Student: The target is tubulin-specific chaperone A from Leotiomycetes, and the site is a helical surface on it. The binder is a nanobody.

Target sequence: MAPPTPLAIATSSVNRLIKEEASYHKELSSQEARLAKLQDSTQEDENAEYQLKQERTAIEETRAVFPPLRQRIEDALEKLKDQLEAGQANGASEAEITAATETIENAKLAVSKK

Starting nanobody: QVQLVESGGALVQPGGSLRLSCAASGFTGDFLIVRWYRQAPGKEREWVAGIMRLLPTGSYEDSVKGRFTISRDDARNTVYLQMNSLKPEDTAVYYCAALILDYDSDEDDYDYWGQGTQVTVSS

A model of the two together, with the target as the first chain:
Amino acid sequence: MAPPTPLAIATSSVNRLIKEEASYHKELSSQEARLAKLQDSTQEDENAEYQLKQERTAIEETRAVFPPLRQRIEDALEKLKDQLEAGQANGASEAEITAATETIENAKLAVSKK
Amino acid sequence: QVQLVESGGALVQPGGSLRLSCAASGFTGDFLIVRWYRQAPGKEREWVAGIMRLLPTGSYEDSVKGRFTISRDDARNTVYLQMNSLKPEDTAVYYCAALILDYDSDEDDYDYWGQGTQVTVSS
């Protein structure tokens, strides 16, 4: 393959961040499911309370990732928009323009969901 | 495919130090979350420390705070646990677990586990 263009690099950077966000959402869902199972347990001893505390702490840490991640997505999205504008002016391929446009739309959806 | 391998476990005297490594291979991407756990004979596995890619500091279980430090080397896809001032109660098999983002995979959201490395603190 030819070396990636600046537009392709910017597109890939945003897509990787979107994938990263999705992975954290899946982790959060798994953590919440584990917490629910621990809360449904009828055993209330020090180990059960310790496990609940650990899971709640892990959930808080996972949630704390989203603000800095969304800022990275916004920054990468701004760079991508700049590269798309430059690529359109300089004859970027139709495939690159389409991929960048789709990625911009996906990033806007990801950031707006909070 | 993706593999996690712990290393660095050994027999040490109380007050000694060890550095454990958790190395990942078989992917191009990032460690998103890495956690160290330990399990002593006859006890349940317990969390020891964790580090997240986007947060500036690691987190630690109370009994190891100030003695253990988690750190990462992204160039080598490796996370370290520096263990200082070791005590006999630190004796356990230490495991790493990681949530890994693989850039070349369509989706990779599994927690991966290593097979463990034995740490023994004994006079």
């Amino acid at each position: 393959m030819a070396p990636p263009t600046p537009l392709a690099i910017a597109t890939s950077s945003v897509n990787r961040l979107i994938k990263e966000e999705a992975s954290y959402h899946k982790e959060l869902s798994s953590q919440e499911a584990r917490l629910a199972k621990l809360q449904d347990s009828t055993q209330e001893d020090e180990n059960a309370e310790y496990q609940l505390k650990q899971e709640r702490t892990a959930i808080e840490e996972t949630r704390a990732v989203f603000p800095p991640l969304r800022q990275r997505i916004e920054d990468a999205l701004e760079k991508l928009k700049d590269q798309l504008e430059a690529g359109q002016a300089n004859g970027a391929s139709e495939a690159e323009i389409t991929a960048a446009t789709e990625t911009i739309e996906n990033a806007k959806l990801a950031v707006s969901k909070k | 495919q993706v593999q996690l391998v712990e290393s660095g476990g050994a027999l040490v005297q109380p007050g000694g130090s060890l550095r454990l490594s958790c190395a990942a291979s078989g992917f191009t991407g990032d460690f998103l979350i890495v956690r160290w756990y330990r399990q002593a004979p006859g006890k349940e596995r317990e969390w020891v420390a964790g580090i997240m890619r986007l947060l500036p500091t690691g987190s630690y279980e109370d009994s190891v705070k100030g003695r253990f430090t988690i750190s990462r080397d992204d160039a080598r896809n490796t996370v370290y646990l520096q263990m200082n001032s070791l005590k006999p109660e630190d004796t356990a098999v230490y495991y790493c677990a990681a949530l890994i983002l693989d850039y070349d995979s369509d989706e990779d959201d599994y927690d991966y586990w290593g097979q463990g490395t034995q740490v023994t603190v004994s006079s």

How should I read the trials?

Tutor: What each edit does is inferred from how a computer model rates the interface, so structures and outcomes alike are computed, not measured. Each trial is compared with the template, the best design so far. Numbering runs sequentially along each chain, not by an antibody scheme, and edits are always to the binder.

Student: What happens with L101Y+S105E, in CDR3?

Tutor: It ranks far lower than the starting design. L101 lies against the target's K19 and E20, whereas tyrosine shifts to R16 and K19. The binder's S105 has a backbone hydrogen bond with target K19, which glutamate only grazes. Either edit could be responsible.

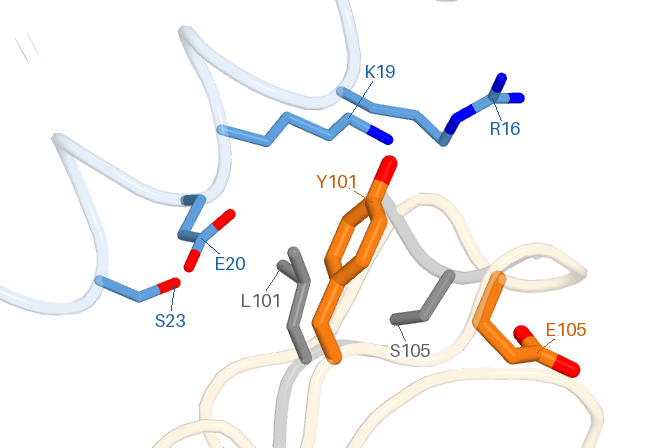
L101Y+S105E near target R16, K19 and E20, with old side chains gray, new ones orange and target residues blue. In every panel, a dashed line is a polar contact in that particular model; the discussion ignores those that don't recur across predictions.

Student: And L101G by itself?

Tutor: That comes out behind in the prediction. Glycine gives up leucine's contact with target K19 and E20, and the binder's L99 leaves target E27. Having a side chain here seems useful.

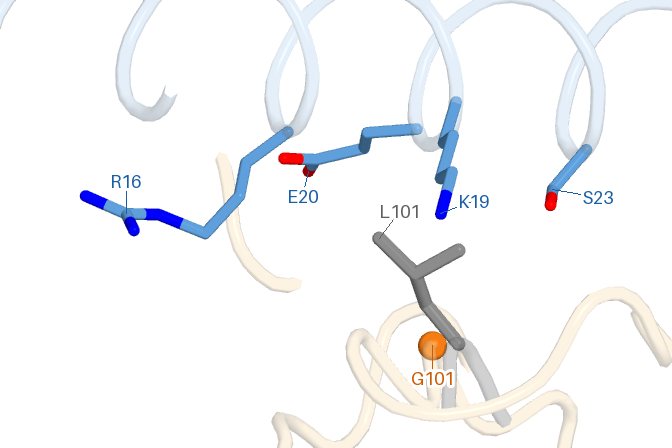
L101G beside target K19 and E20.

Student: What about F31I+L54I, in CDR1 and CDR2?

Tutor: The pair is predicted to bind better and becomes the template. Position 31 makes no lasting contact either way. L54 touches target V65, L69 and R72; isoleucine, which branches closer to the backbone, keeps these and adds E20, Y24 and P68. The binder's R53 also settles against target E20, though its W47 and S105 lose contacts. The broader packing may help, but neither edit is isolated.

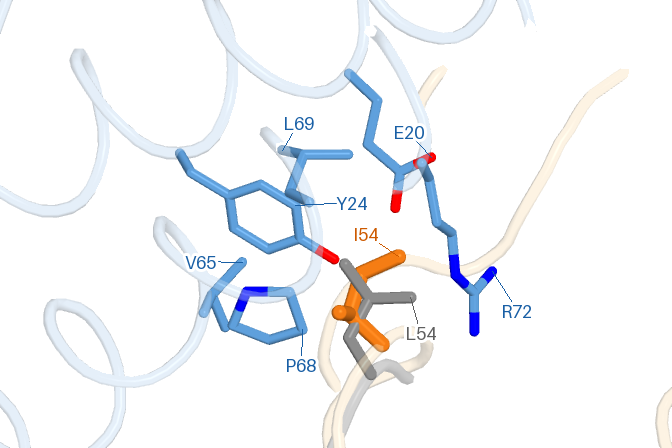
L54I among target E20, Y24, V65, P68, L69 and R72.

Student: How does M52Y, in CDR2, fare?

Tutor: It ranks higher and is carried forward. Tyrosine retains methionine's packing against target E61, T62 and V65, and adds hydrogen bonds to T62 and the backbone of A58. A ring tipped with a hydroxyl probably suits this partly greasy, partly polar patch.

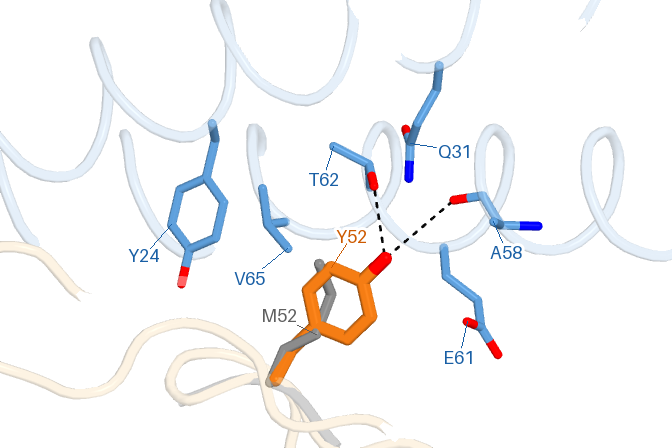
M52Y with target A58, E61, T62 and V65.

Student: What does L101Q do?

Tutor: The prediction is essentially unchanged, so the template stays. Glutamine still leans on target K19, though not E20, suggesting that this position need not be hydrophobic.

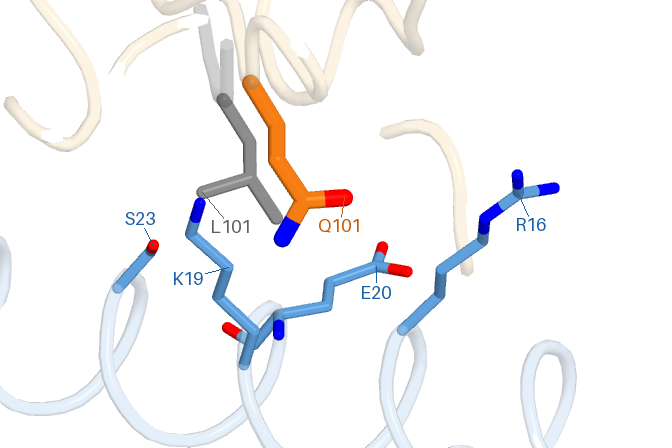
L101Q next to target K19 and E20.

Student: And I54L+L101Q?

Tutor: It ranks about level and is not kept. L54 touches target L69 but lets go of E20, Y24 and P68. Q101 now rests on target E20 and hydrogen bonds to the backbone of R16. This casts doubt on how much isoleucine contributes to the earlier gain.

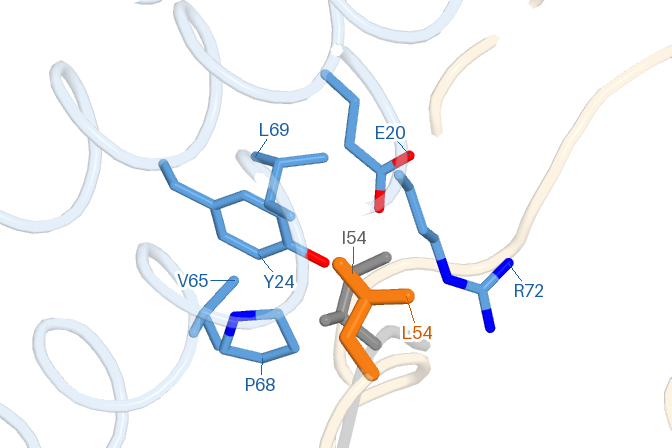
I54L amid target E20, Y24, V65, P68, L69 and R72.

Student: What comes of I33M+R53L?

Tutor: It is expected to be a weaker binder. In CDR2, R53 forms a salt bridge with target E20, while uncharged leucine finds no stable partner. In CDR1, I33 sits against target Y24, while methionine merely brushes E27. Both losses could matter.

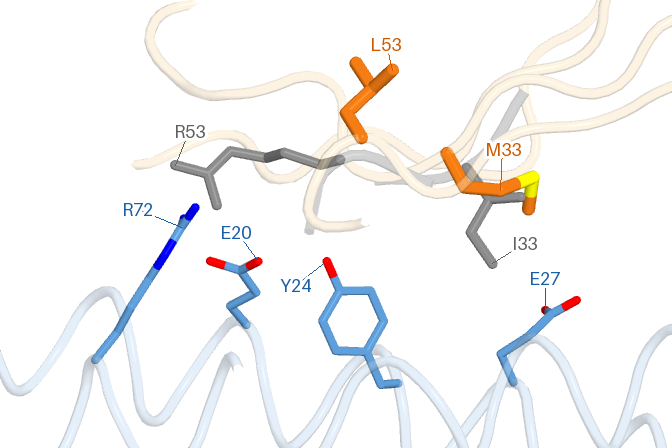
I33M+R53L near target E20, Y24, E27 and R72.

Student: How about Y52K?

Tutor: That falls far behind in the prediction. Lysine lies along target Y24, T62 and V65, but the hydrogen bonds to A58 and T62 vanish, and no salt bridge to target E61 appears. The binder's I54 also loses target Y24. Placing an unpaired charge in this patch is probably costly.

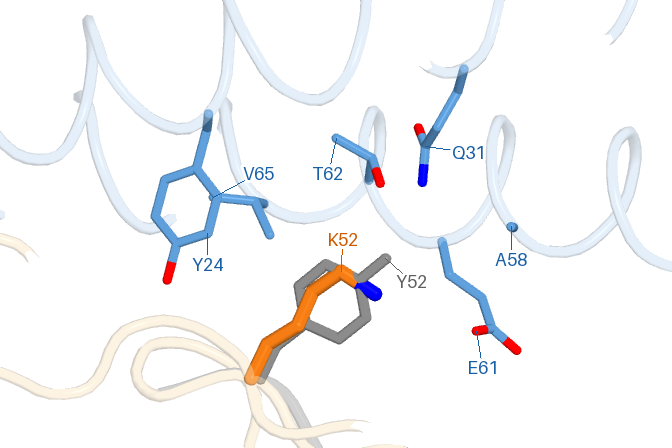
Y52K with target Y24, A58, E61, T62 and V65.

Student: What about E107Y+D109Q, in CDR3?

Tutor: It ranks about the same, leaving the template in place. Position 107 has no consistent contact before or after. D109 touches and hydrogen bonds to target S23 and glutamine does not, so that interaction looks dispensable here.

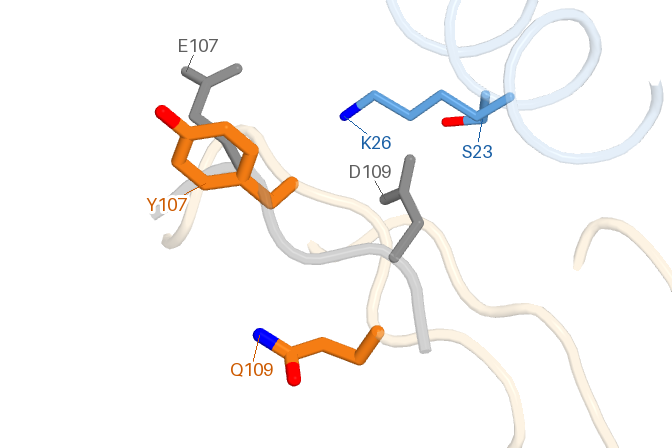
E107Y+D109Q near target S23 and K26.

Student: And R35H+S59D?

Tutor: This design is predicted to bind worse. Histidine loses the salt bridge from CDR1's R35 to target E27. In CDR2, S59 hydrogen bonds to target E61, whereas aspartate puts a negative charge against that glutamate. Both changes look unsuited to these acidic partners, but their effects cannot be separated.

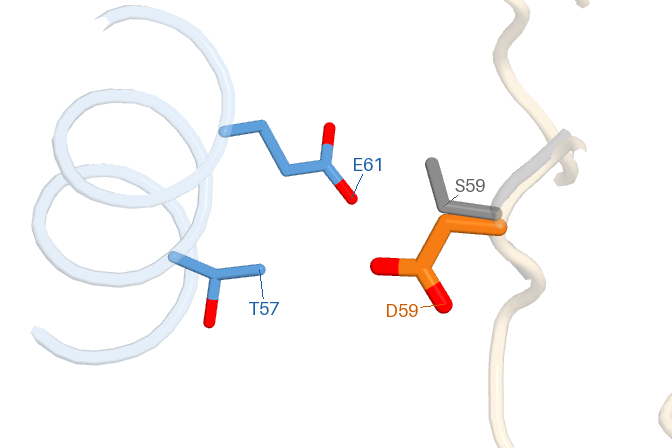
S59D beside target T57 and E61.

Student: What is the result of L32R, in CDR1?

Tutor: It ranks much lower. Arginine touches target E20 and Y24 as leucine does, and even adds a backbone hydrogen bond with Y24. However, the binder's R53 and I54 lose packing against target E20 and Y24 respectively. A long, charged residue may disturb this cluster, and new CDR3 contacts do not make up for it.

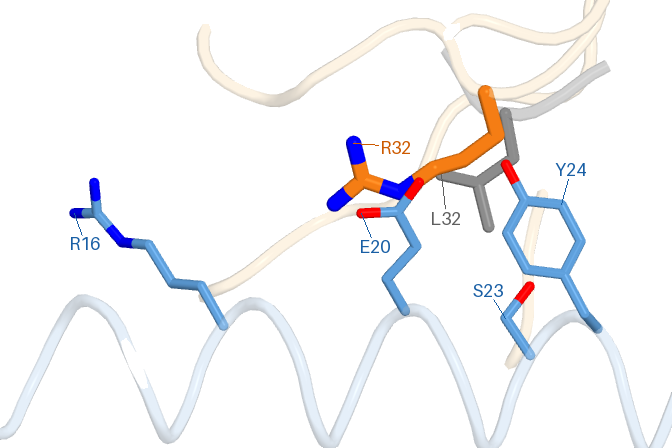
L32R with target R16, E20, S23 and Y24.

Student: How does Y52P+I54L do?

Tutor: It comes out behind in the prediction. Proline reaches target E61 and V65 but loses T62 and tyrosine's hydrogen bonds, while L54 withdraws from target E20, Y24 and P68. Since I54L is tolerated alongside L101Q, proline is the likelier cause.

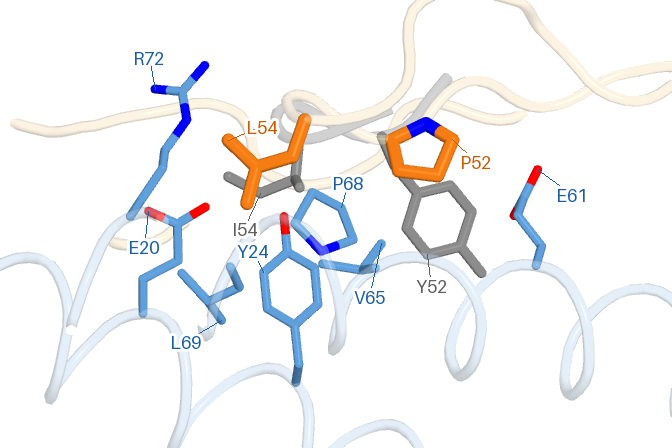
Y52P+I54L near target Y24, E61, V65, L69 and R72.

Student: And I54L+E107D?

Tutor: There is no appreciable change in rank, and neither edit is kept. Leucine again covers a narrower patch, target V65, L69 and R72, and the binder's position 107 remains without a steady partner. Position 54 appears to accept either isomer.

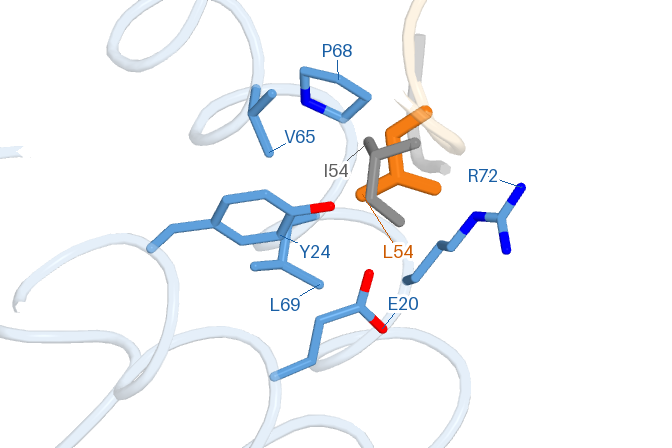
I54L with target E20, Y24, V65, L69 and R72.

Student: What about Y52L+I54L?

Tutor: The prediction is for weaker binding. L52 meets target E61 and V65 but lacks tyrosine's bonds to A58 and T62, and L54 touches only target L69 and R72. As with proline, hydrophobic contact alone seems a poor substitute for tyrosine's reach and hydroxyl.

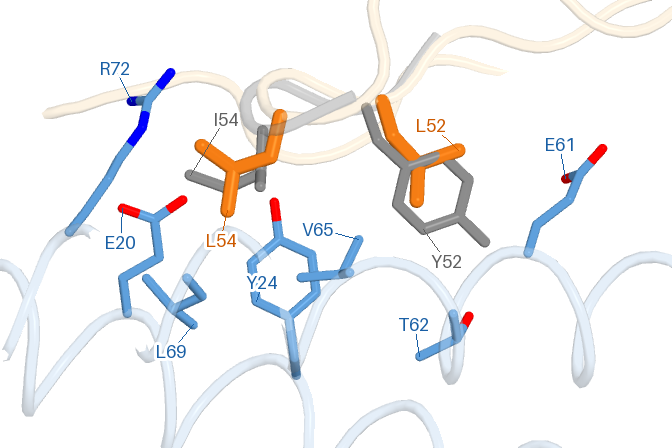
Y52L+I54L among target E61, T62, V65, L69 and R72.

Student: What happens with L32W+R35L?

Tutor: It ranks far below the template. The edits replace a leucine nestled against target E20 and Y24 and an arginine paired with target E27. The binder cannot be placed reliably, so there are no new contacts to interpret. Crowding by tryptophan and loss of the salt bridge are only plausible guesses.

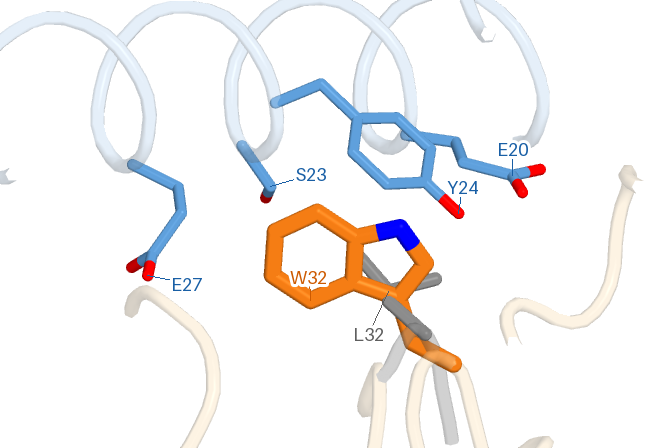
L32W near target E20, S23, Y24 and E27.

Student: And I33Y+Y103A?

Tutor: It is expected to be a much weaker binder. Tyrosine at 33 fails to keep isoleucine's contact with target Y24, and the binder's I54 slips off target E20 and Y24. In CDR3, Y103 rests on target R16, whereas alanine only skims K19. Extra bulk at one position, too little at the other, or both may be to blame.

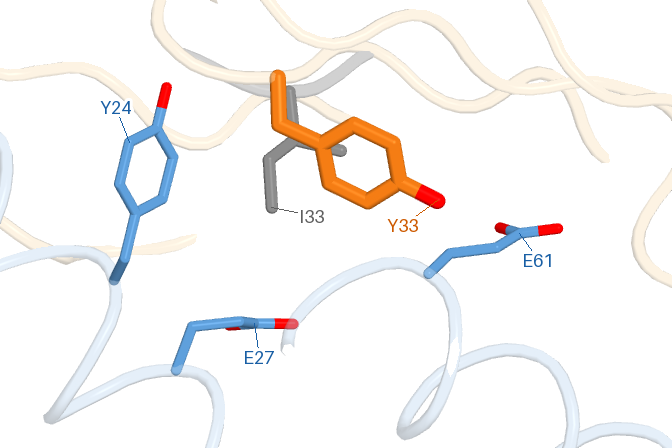
I33Y with target Y24, E27 and E61.

Student: How does L32N+S59K turn out?

Tutor: It is predicted to bind far worse. Asparagine stays against target E20 and Y24, adding a backbone hydrogen bond with Y24, but is a more polar neighbor for that ring. Lysine touches target E61 without serine's hydrogen bond or a salt bridge. The binder's R53 and I54 also lose packing on target E20. This resembles L32R, though S59K may contribute.

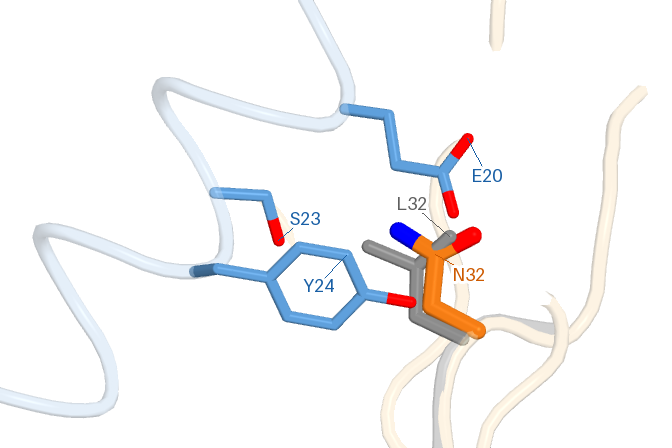
L32N beside target E20, S23 and Y24.

Student: What about L101Q+Y110Q, in CDR3?

Tutor: It comes out ahead in the prediction and becomes the template. Q101 keeps target K19 and drops E20, while position 110 has no persistent contact in either form. Elsewhere in the loop, S105 and E107 gain backbone hydrogen bonds with target K19, and the binder's D109 gains a salt bridge to it. Since L101Q alone is neutral, Y110Q may help the loop settle, by itself or together with Q101.

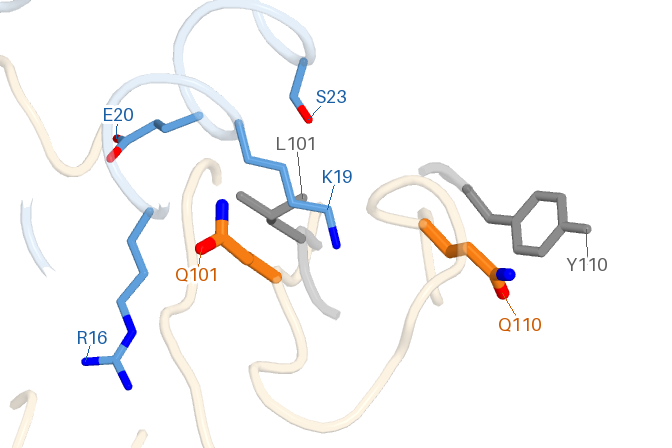
L101Q+Y110Q with target R16, K19, E20 and S23.

Student: And R53Y?

Tutor: That ranks far lower. Tyrosine makes no sustained contact, so the salt bridge to target E20 disappears, and the binder's L32, I33 and S105 lose contacts too. Arginine's charge pairing appears valuable despite its closeness to the target's positive R72, consistent with the trial containing R53L.

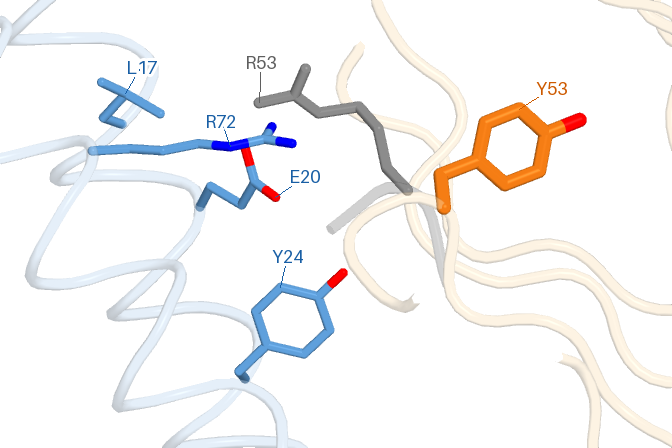
R53Y near target L17, E20, Y24 and R72.

Student: Which design is best overall?

Tutor: The one carrying F31I+M52Y+L54I+L101Q+Y110Q. It ranks far higher than the start, and its interface is predicted with confidence.

Final nanobody: QVQLVESGGALVQPGGSLRLSCAASGFTGDILIVRWYRQAPGKEREWVAGIYRILPTGSYEDSVKGRFTISRDDARNTVYLQMNSLKPEDTAVYYCAALIQDYDSDEDDQDYWGQGTQVTVSS

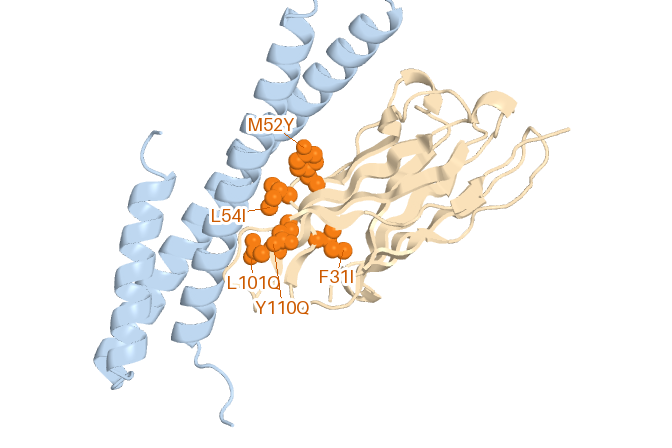
The whole final complex, with the target pale blue, the binder pale orange and side chains that differ from the start as orange spheres.

Student: So what does this target want from a binder?

Tutor: The predictions favor aliphatic side chains at binder positions 32, 33 and 54, around target Y24 and the patch from V65 to R72: leucine at 32, isoleucine at 33 and either at 54. At binder position 52 they favor tyrosine, which combines packing with hydrogen bonding.

Around that core, they favor partners for the target's acids: binder R53 for target E20 and, on the weaker evidence of paired edits, binder R35 for target E27 and binder S59 for target E61. CDR3 does best gathered around target K19, with glutamine at binder positions 101 and 110, and binder Y103 retained against target R16.

They disfavor arginine at binder position 32, lysine at 52, tyrosine at 53 and glycine at 101. Paired edits also caution against asparagine or tryptophan at 32, longer or bulkier residues at 33, proline or leucine at 52, and either charge at 59.